Substitutions in a minibinder against a LlaJI family endonuclease

The target is a LlaJI family restriction endonuclease from Acinetobacter indicus.

Target sequence: MIDVTNFHVAWEHILYRRFTNVIDINSRLPKPIFINTLGKSQVAKRLGMRTDIVIEDASKNLLIVLDAKYYEATSIENSPGWSDLVKQFFYEKALEELSEFSDYTIKNGLIFPGKTNVFTEIRMQDQKNSTYLDEKFPPIKCMYCNPFEILQDYLNGKKVCISELITH

Starting binder sequence: MSKKDRFLLELLFGALLSIIKKQEKKSSSSKSERKAALKFAFSLLKKAKEYAEKYGMDDDVLDEIEDYIKKNSQ

Predicted structure:
């Protein structure tokens, strides 16, 4: 009866409506254009970028891109995989190309269902010298939202401003 | 999160989602479709209440979901 797909859909739906200042930006993101051997341009409509949640805080010139995960990220064994990380870094890069946000800082986050925090952020580390590559791969924040509290807030119409939580 | 928490959440989210989808399409969905969605949502809520009672789980959210569904059943 209960389908994992249904939980995932409900989780994303509720989180999309939890935050103030969520904007619809997906139609403005860059799209891949294929060039054939004759030099002709072709578009694959199925390859449009889709982010879960993008929040604009114009008072701070801040964009926040969030992806809501239904897995709990409670240990390294169930932590975000490479494809999830690559997607977040790429969305950040794609948002940087939007001219209307050229003066904006872009922050990244992943949201997991959970009652307690486990990871705080994900950083790319140079394997040779152990330095962090934060300039080219800004840290991705990890946030844990108690699903019971999120559900209760949704039912009460409560929204939160997340920009204060992620800027640190 | 425990397996019991996860199962209870799936029932609650499922019930809520069935109502949200029909509410968002209220002008385009038939009265019988909305009535079926409501009946399904209450069946999941009943299971959620039975499960929560069986394992002694907090039920504040259960009452709030029930109220939400009743309020949005029109």
């Amino acid at each position: 009866m209960i389908d994992v797909t249904n939980f995932h859909v409900a989780w994303e739906h509720i989180l999309y409506r939890r935050f103030t200042n969520v904007i619809d930006i997906n139609s403005r993101l860059p799209k891949p254009i294929f060039i054939n051997t004759l030099g002709k341009s072709q578009v694959a409509k199925r390859l449009g970028m889709r982010t879960d949640i993008v929040i604009e805080d114009a008072s701070k010139n801040l964009l926040i891109v969030l992806d809501a995960k239904y897995y709990e990220a409670t240990s390294i064994e169930n932590s975000p995989g490479w494809s999830d990380l690559v997607k977040q870094f790429f969305y950040e890069k794609a948002l940087e190309e939007l001219s209307e946000f050229s003066d904006y800082t872009i922050k990244n986050g992943l949201i997991f269902p959970g009652k307690t925090n486990v990871f705080t952020e994900i950083r790319m580390q140079d394997q040779k010298n152990s330095t962090y590559l934060d300039e080219k791969f800004p840290p991705i924040k990890c946030m844990y939202c108690n699903p019971f509290e999120i559900l209760q807030d949704y039912l009460n119409g409560k929204k939160v401003c997340i920009s204060e939580l992620i800027t640190h | 999160m425990s397996k019991k928490d996860r199962f209870l959440l799936e029932l609650l989210f499922g019930a809520l989602l069935s109502i949200i989808k029909k509410q968002e399409k209220k002008s385009s969905s038939s009265k019988s479709e909305r009535k079926a969605a409501l009946k399904f949502a209450f069946s999941l809520l009943k299971k959620a209440k039975e499960y929560a009672e069986k394992y002694g789980m907090d039920d504040d959210v259960l009452d709030e979901i029930e109220d939400y569904i009743k309020k949005n059943s029109q």

Every structure and binding outcome described here is predicted by computer rather than measured.

1. What follows from changing binder leucine 9 to glycine, leucine 12 to proline and isoleucine 65 to aspartate? Prediction: A large loss, with no reliable binding pose. In the starting design, Leu9 rests on target Pro147 and Phe148, Leu12 on target Leu151, and Ile65 on target Leu151 and Leu155. Glycine and proline can destabilize a helix, and aspartate brings charge to a nonpolar patch, so any could be responsible. The starting design remains the current lead.

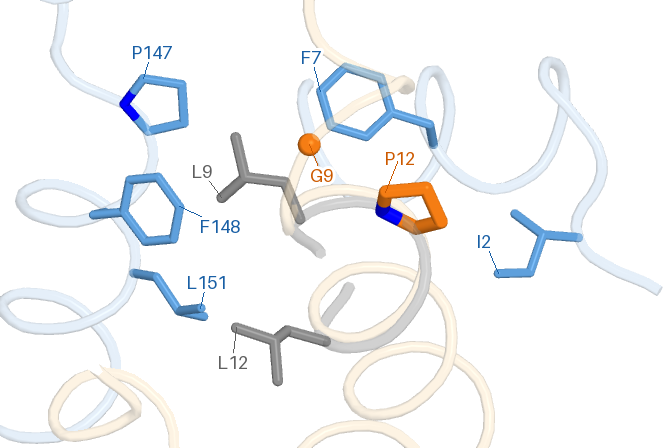
Leucine 12 to proline and leucine 9 to glycine are overlaid on the earlier pose, with old side chains gray, new ones orange, and target residues, including Pro147, Phe148 and Leu151, blue. Dashes in these pictures mark polar contacts in a single prediction; the text follows the consensus of the predictions, so the two can differ.

2. How does the binder fare with lysine 47 to tyrosine? Prediction: The loss is large, and the candidate is dropped. Lys47, in the second helix, only grazes target Met1, yet with tyrosine no dependable complex emerges. So faint a contact does not explain the result.

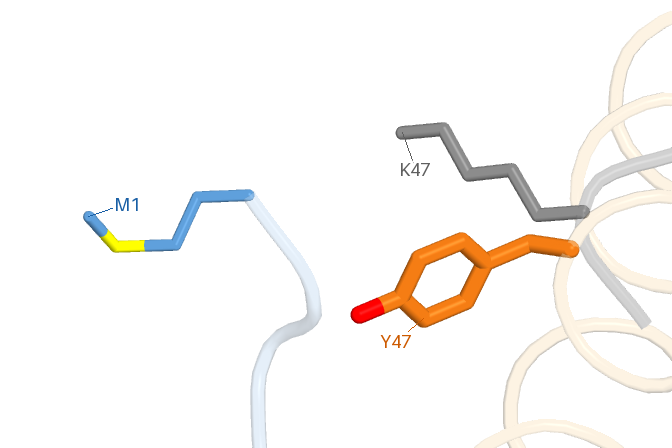
Lysine 47 to tyrosine is shown near target Met1.

3. What about binder lysine 47 to leucine? Prediction: A loss, though a smaller one, again without a trustworthy pose. Both replacements remove a charge, so lysine may help through solubility or electrostatics rather than its slight touch on target Met1. The current lead keeps Lys47.

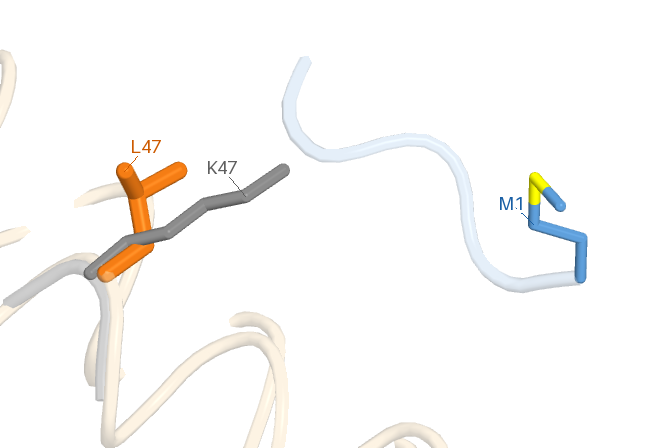
Lysine 47 to leucine appears beside target Met1.

4. What does binder leucine 9 to alanine do? Prediction: It brings a gain, and this candidate becomes the current lead. Ala9 still meets target Pro147 and Phe148, while binder Leu12 now reaches target Phe148 and binder Phe13 reaches target Pro147 and Ile150. Binder Leu11 and Ile20 lose their hold on target Ile2 and His13, respectively. The small, helix-friendly side chain probably lets the first helix settle closer to the target's nonpolar surface.

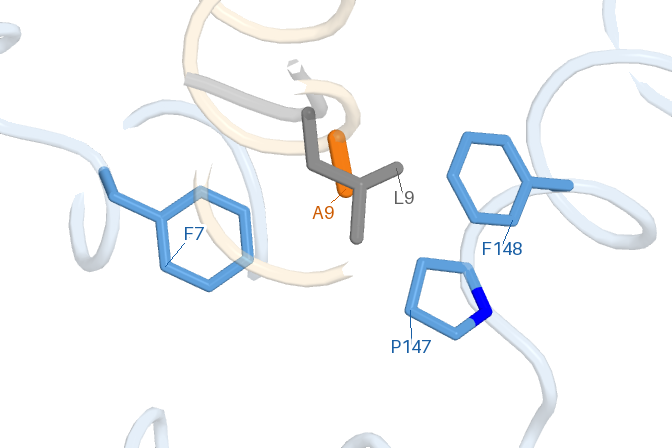
Leucine 9 to alanine is drawn with target Phe7, Pro147 and Phe148.

5. Suppose the binder takes phenylalanine 13 to tyrosine, leucine 17 to tyrosine, leucine 44 to phenylalanine and isoleucine 65 to leucine. What results? Prediction: A gain, and all four substitutions carry forward. Tyr13 keeps most of phenylalanine's packing, including target Phe7, Trp11 and Leu151, and adds a hydrogen bond to the backbone of target Pro147. Binder position 17 moves from target Val9, Ala10 and His13 to Asn6 and Val9. Binder Phe44 stays peripheral, and binder Leu65 retains target Leu155 but leaves Leu151. The new hydrogen bond is a plausible cause, though it is not tested alone.

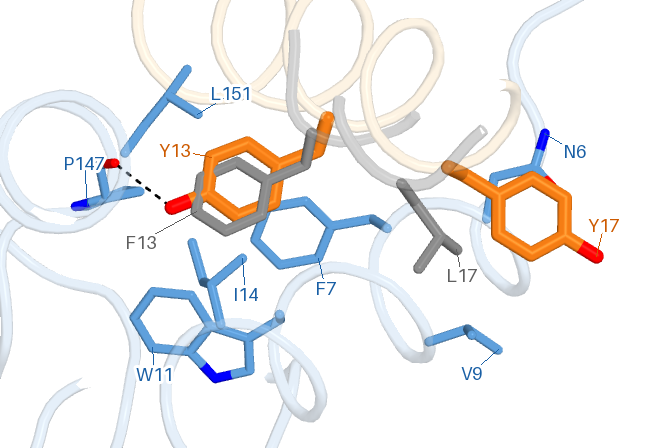
Phenylalanine 13 to tyrosine and leucine 17 to tyrosine lie among target Asn6, Phe7, Val9, Trp11 and Pro147.

6. What is the effect of binder tyrosine 68 to phenylalanine? Prediction: Essentially no change, so Tyr68 stays. Either ring lies against target Leu155, suggesting that the hydroxyl contributes little in this design.

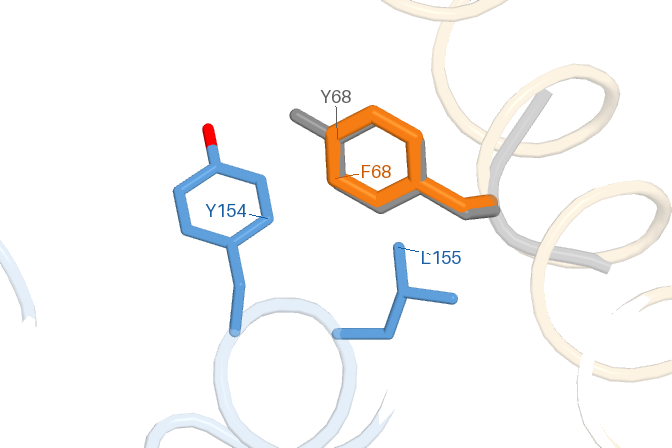
Tyrosine 68 to phenylalanine is shown with target Tyr154 and Leu155.

7. How do binder alanine 9 to valine, tyrosine 13 to phenylalanine and leucine 16 to tyrosine perform together? Prediction: They produce a large loss and no credible pose, and are discarded. Phe13 cannot hydrogen-bond to target Pro147, but earlier designs dock with it. Branched valine may fit poorly against target Pro147 and Phe148, or tyrosine may crowd the space Leu16 fills beside target Ile14 and Tyr154.

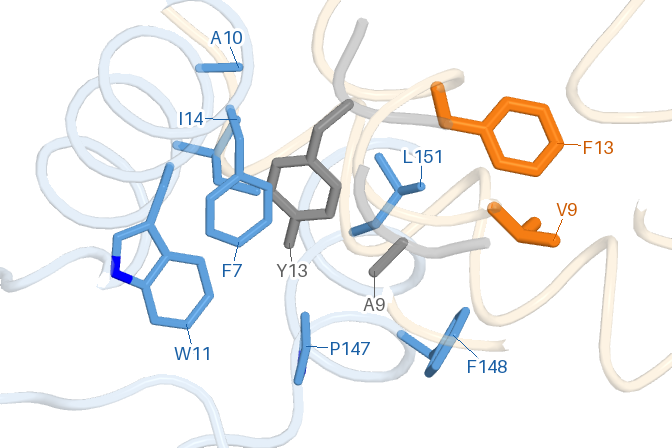
Tyrosine 13 to phenylalanine and alanine 9 to valine are superimposed on the earlier pose near target Phe7, Trp11, Pro147 and Phe148.

8. What happens with binder leucine 8 to methionine, leucine 11 to valine and tyrosine 68 to isoleucine? Prediction: The candidate suffers a large loss, with its placement uncertain, and the current lead stands. The original residues cover target Phe148, Ile2 and Leu155, respectively. All the replacements are nonpolar, so shape may matter, as may the lower helix preference of valine. Their separate effects are unknown.

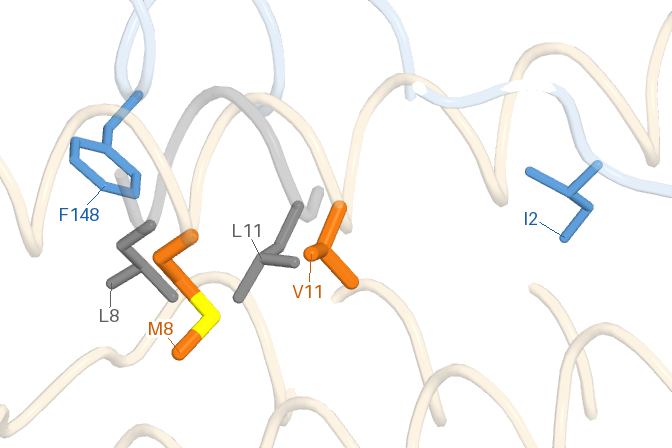
Leucine 11 to valine and leucine 8 to methionine appear with target Ile2 and Phe148.

9. Where does binder isoleucine 20 to leucine leave the design? Prediction: About level, and Ile20 is retained. Both isomers pack against target Ala10 and His13, so this spot seems to accept either shape. An added contact between binder Phe44 and target Ile2 brings no evident benefit.

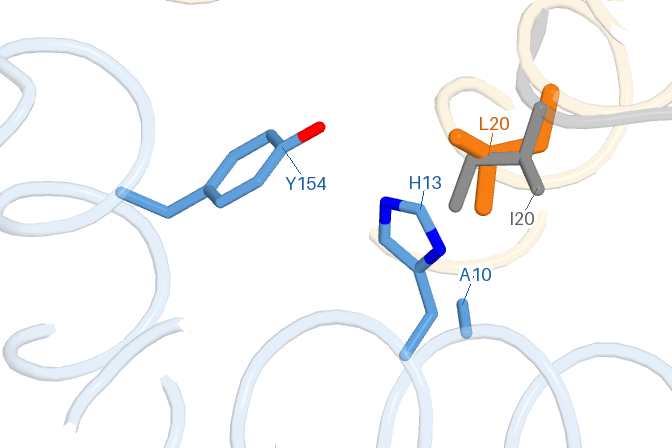
Isoleucine 20 to leucine is drawn beside target Ala10, His13 and Tyr154.

10. What comes of binder arginine 6 to tyrosine, leucine 12 to proline, lysine 47 to proline and leucine 65 to glutamine? Prediction: A large loss, leaving no convincing complex and nothing to carry forward. Arg6 packs on target Phe7, hydrogen-bonds to the backbone of target Tyr70 and forms a salt bridge with target Glu72, which tyrosine cannot do. The prolines fall inside helices, and glutamine replaces a nonpolar partner of target Leu155. Any of these could be costly.

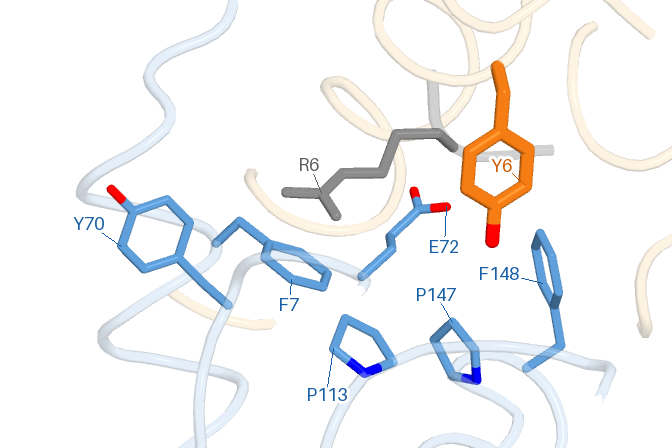
Arginine 6 to tyrosine is laid onto the earlier pose near target Phe7, Tyr70 and Glu72.

11. How does a candidate with methionine 1 to isoleucine, glutamate 10 to serine, tyrosine 17 to phenylalanine and tyrosine 68 to glutamine compare? Prediction: It shows a large loss and is set aside. Binder Ile1 lacks the backbone hydrogen bond that methionine makes to target Glu72. Binder Ser10 no longer reaches target Ile2, binder Phe17 trades target Asn6 for Ala10, and binder Gln68 still touches target Leu155. Binder Arg6 also leaves target Phe7. Looser packing near the target's N-terminus may contribute.

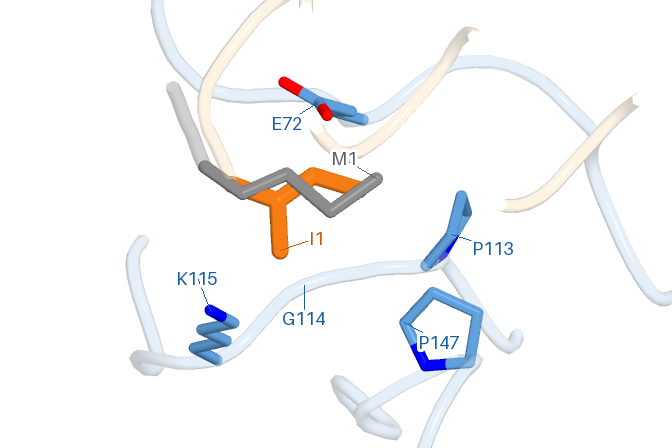
Methionine 1 to isoleucine is shown with target Glu72, Gly114, Lys115 and Pro147.

12. What does binder aspartate 60 to threonine do? Prediction: It makes no appreciable difference, and Asp60 remains. Both residues merely brush target Gln152, so the charge at this edge of the third helix appears dispensable.

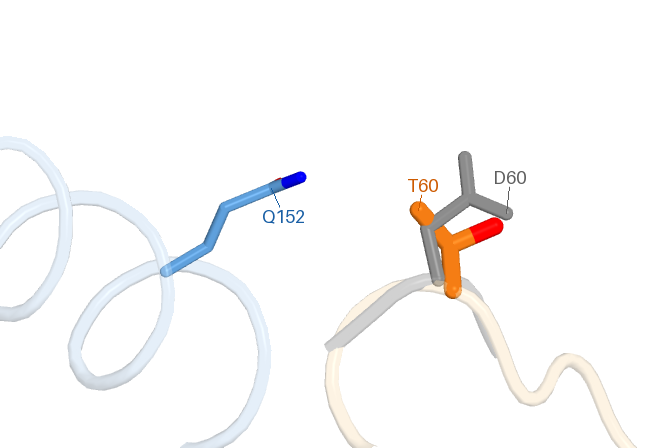
Aspartate 60 to threonine sits near target Gln152.

13. What is the outcome of binder glycine 14 to asparagine, serine 18 to histidine and phenylalanine 42 to leucine? Prediction: A gain, making this candidate the current lead. Where glycine hardly meets target Asn6, Asn14 hydrogen-bonds to that residue and to the backbone of target Asp3. Binder His18 comes just within reach of target Asn6, and binder position 42 still has no lasting target contact. Binder Tyr68 gains packing and a hydrogen bond with target Tyr154. Asparagine's amide suits its polar neighbors and may drive the gain, but the substitutions are not separated.

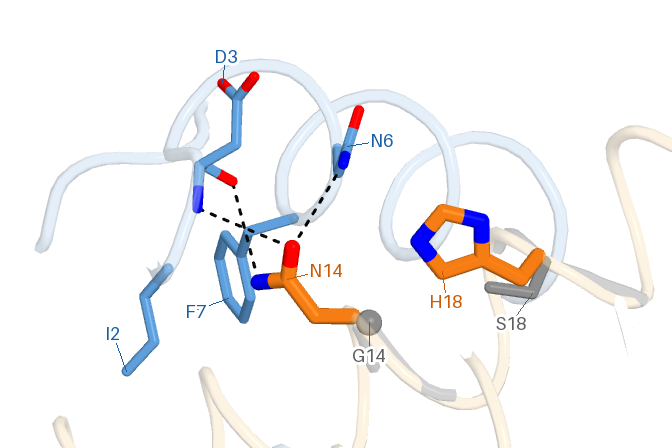
Glycine 14 to asparagine and serine 18 to histidine are drawn with target Ile2, Asp3, Asn6 and Phe7.

14. What follows from binder leucine 11 to glycine, isoleucine 20 to leucine and aspartate 60 to valine? Prediction: The result is a large loss, so none is kept. Gly11 scarcely reaches target Ile2, Leu20 holds target His13 but not Ala10, and Val60 drifts from target Gln152. Binder Arg6 loses target Phe7 and Tyr70, and binder Tyr68 loses its hydrogen bond to target Tyr154. Since Leu20 alone was neutral earlier and position 60 is peripheral, glycine is the likeliest cause.

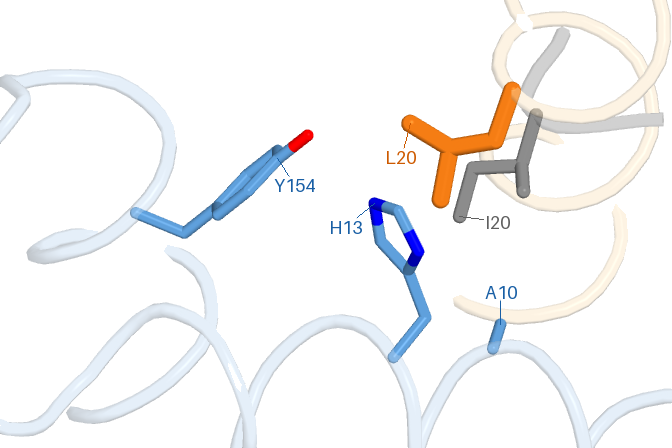
Isoleucine 20 to leucine appears with target Ala10, His13 and Tyr154.

15. How does the binder respond to glutamate 10 to aspartate, tyrosine 17 to phenylalanine and glutamate 64 to threonine? Prediction: There is little change, and the current lead holds. Asp10 keeps target Ile2 but not Phe7, and Phe17 preserves the packing on target Asn6 and Val9. Thr64 maintains the hydrogen bond to target Gln152 and adds contact with target Leu155. Hydrogen bonds from binder Met1 to target Glu72 and binder Tyr68 to target Tyr154 disappear, suggesting that neither is essential.

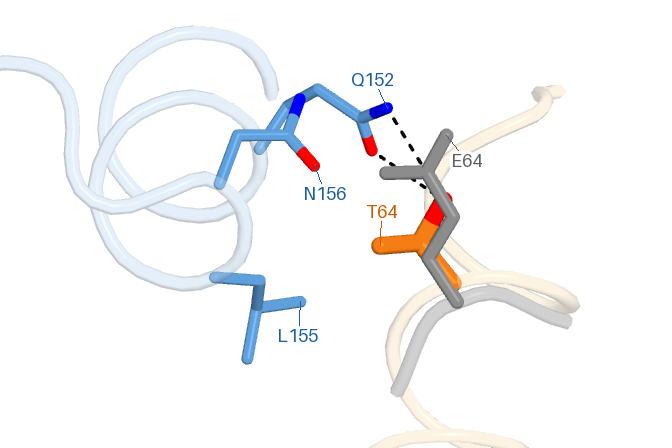
Glutamate 64 to threonine is shown with target Gln152, Leu155 and Asn156.

16. What about binder glutamate 24 to aspartate? Prediction: Neither gain nor loss, and Glu24 stays. Glutamate only skims target His13, and aspartate skims target His13 and Arg17. The charge is conserved, and reach seems unimportant at this rim.

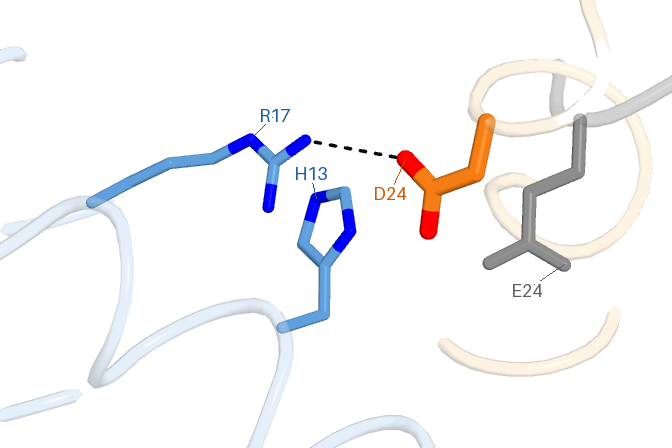
Glutamate 24 to aspartate lies near target His13 and Arg17.

17. What results from binder aspartate 5 to tyrosine, leucine 8 to phenylalanine, glutamate 10 to alanine and glutamate 24 to serine? Prediction: A large loss, and the candidate is not adopted. Tyr5 still touches target Lys115 but forfeits the salt bridge, while Phe8 stays on target Phe148. Ala10 exchanges target Ile2 and Phe7 for Val4, and Ser24 loses touch with the target. Binder Arg6 releases target Phe7 and Tyr70, and binder Met1 loses its hydrogen bond to target Glu72. The first helix probably loses anchoring, though no single substitution can be blamed.

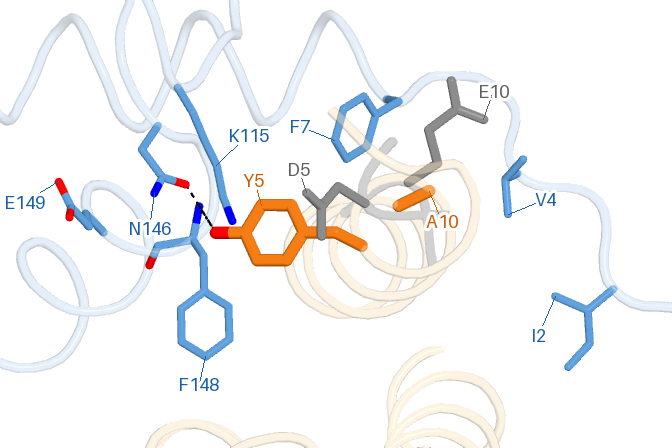
Aspartate 5 to tyrosine and glutamate 10 to alanine are drawn with target Ile2, Val4, Phe7, Lys115 and Phe148.

The best design overall is candidate 13, a large predicted gain over the start, with a confidently modelled interface. It carries Ala9, Tyr13, Asn14, Tyr17, His18, Leu42, Phe44 and Leu65.

Final binder sequence: MSKKDRFLAELLYNALYHIIKKQEKKSSSSKSERKAALKFALSFLKKAKEYAEKYGMDDDVLDELEDYIKKNSQ

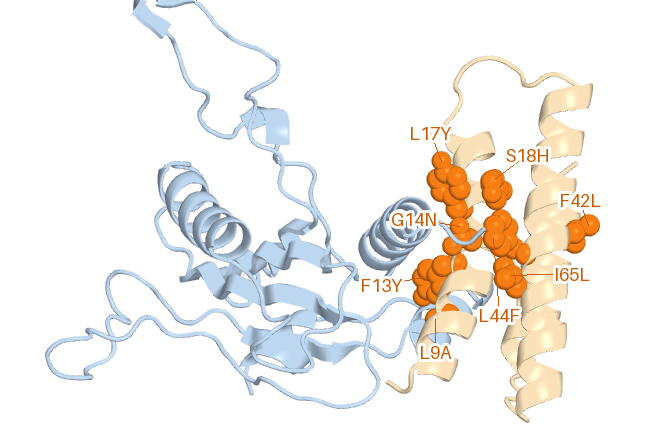
The final complex has the target in pale blue, the binder in pale orange and side chains that differ from the start as orange spheres.

The predictions favor a helix laid across the target's nonpolar surface at Phe7, Trp11, Pro147, Phe148 and Leu151. On the binder, that means alanine at position 9, the only substitution to give a gain alone, with leucines at 8, 11 and 12. An aromatic residue at 13 fills the center, where tyrosine can also hydrogen-bond to the target backbone. Around this core, the favored design pairs binder Asp5 with target Lys115, Arg6 with target Phe7 and Tyr70, and Asn14 with target Asp3 and Asn6. An aromatic ring at binder position 17 covers target Val9, and binder Leu65 and Tyr68 cover target Leu155.

Modest changes at binder positions 20, 24, 60 and 64 appear tolerated. The predictions argue against tyrosine or leucine in place of binder Lys47. Less certainly, because these changes come in groups, they disfavor introducing proline or glycine into the helices, putting polar residues at binder position 65, and removing the charges at binder positions 5, 6 and 10.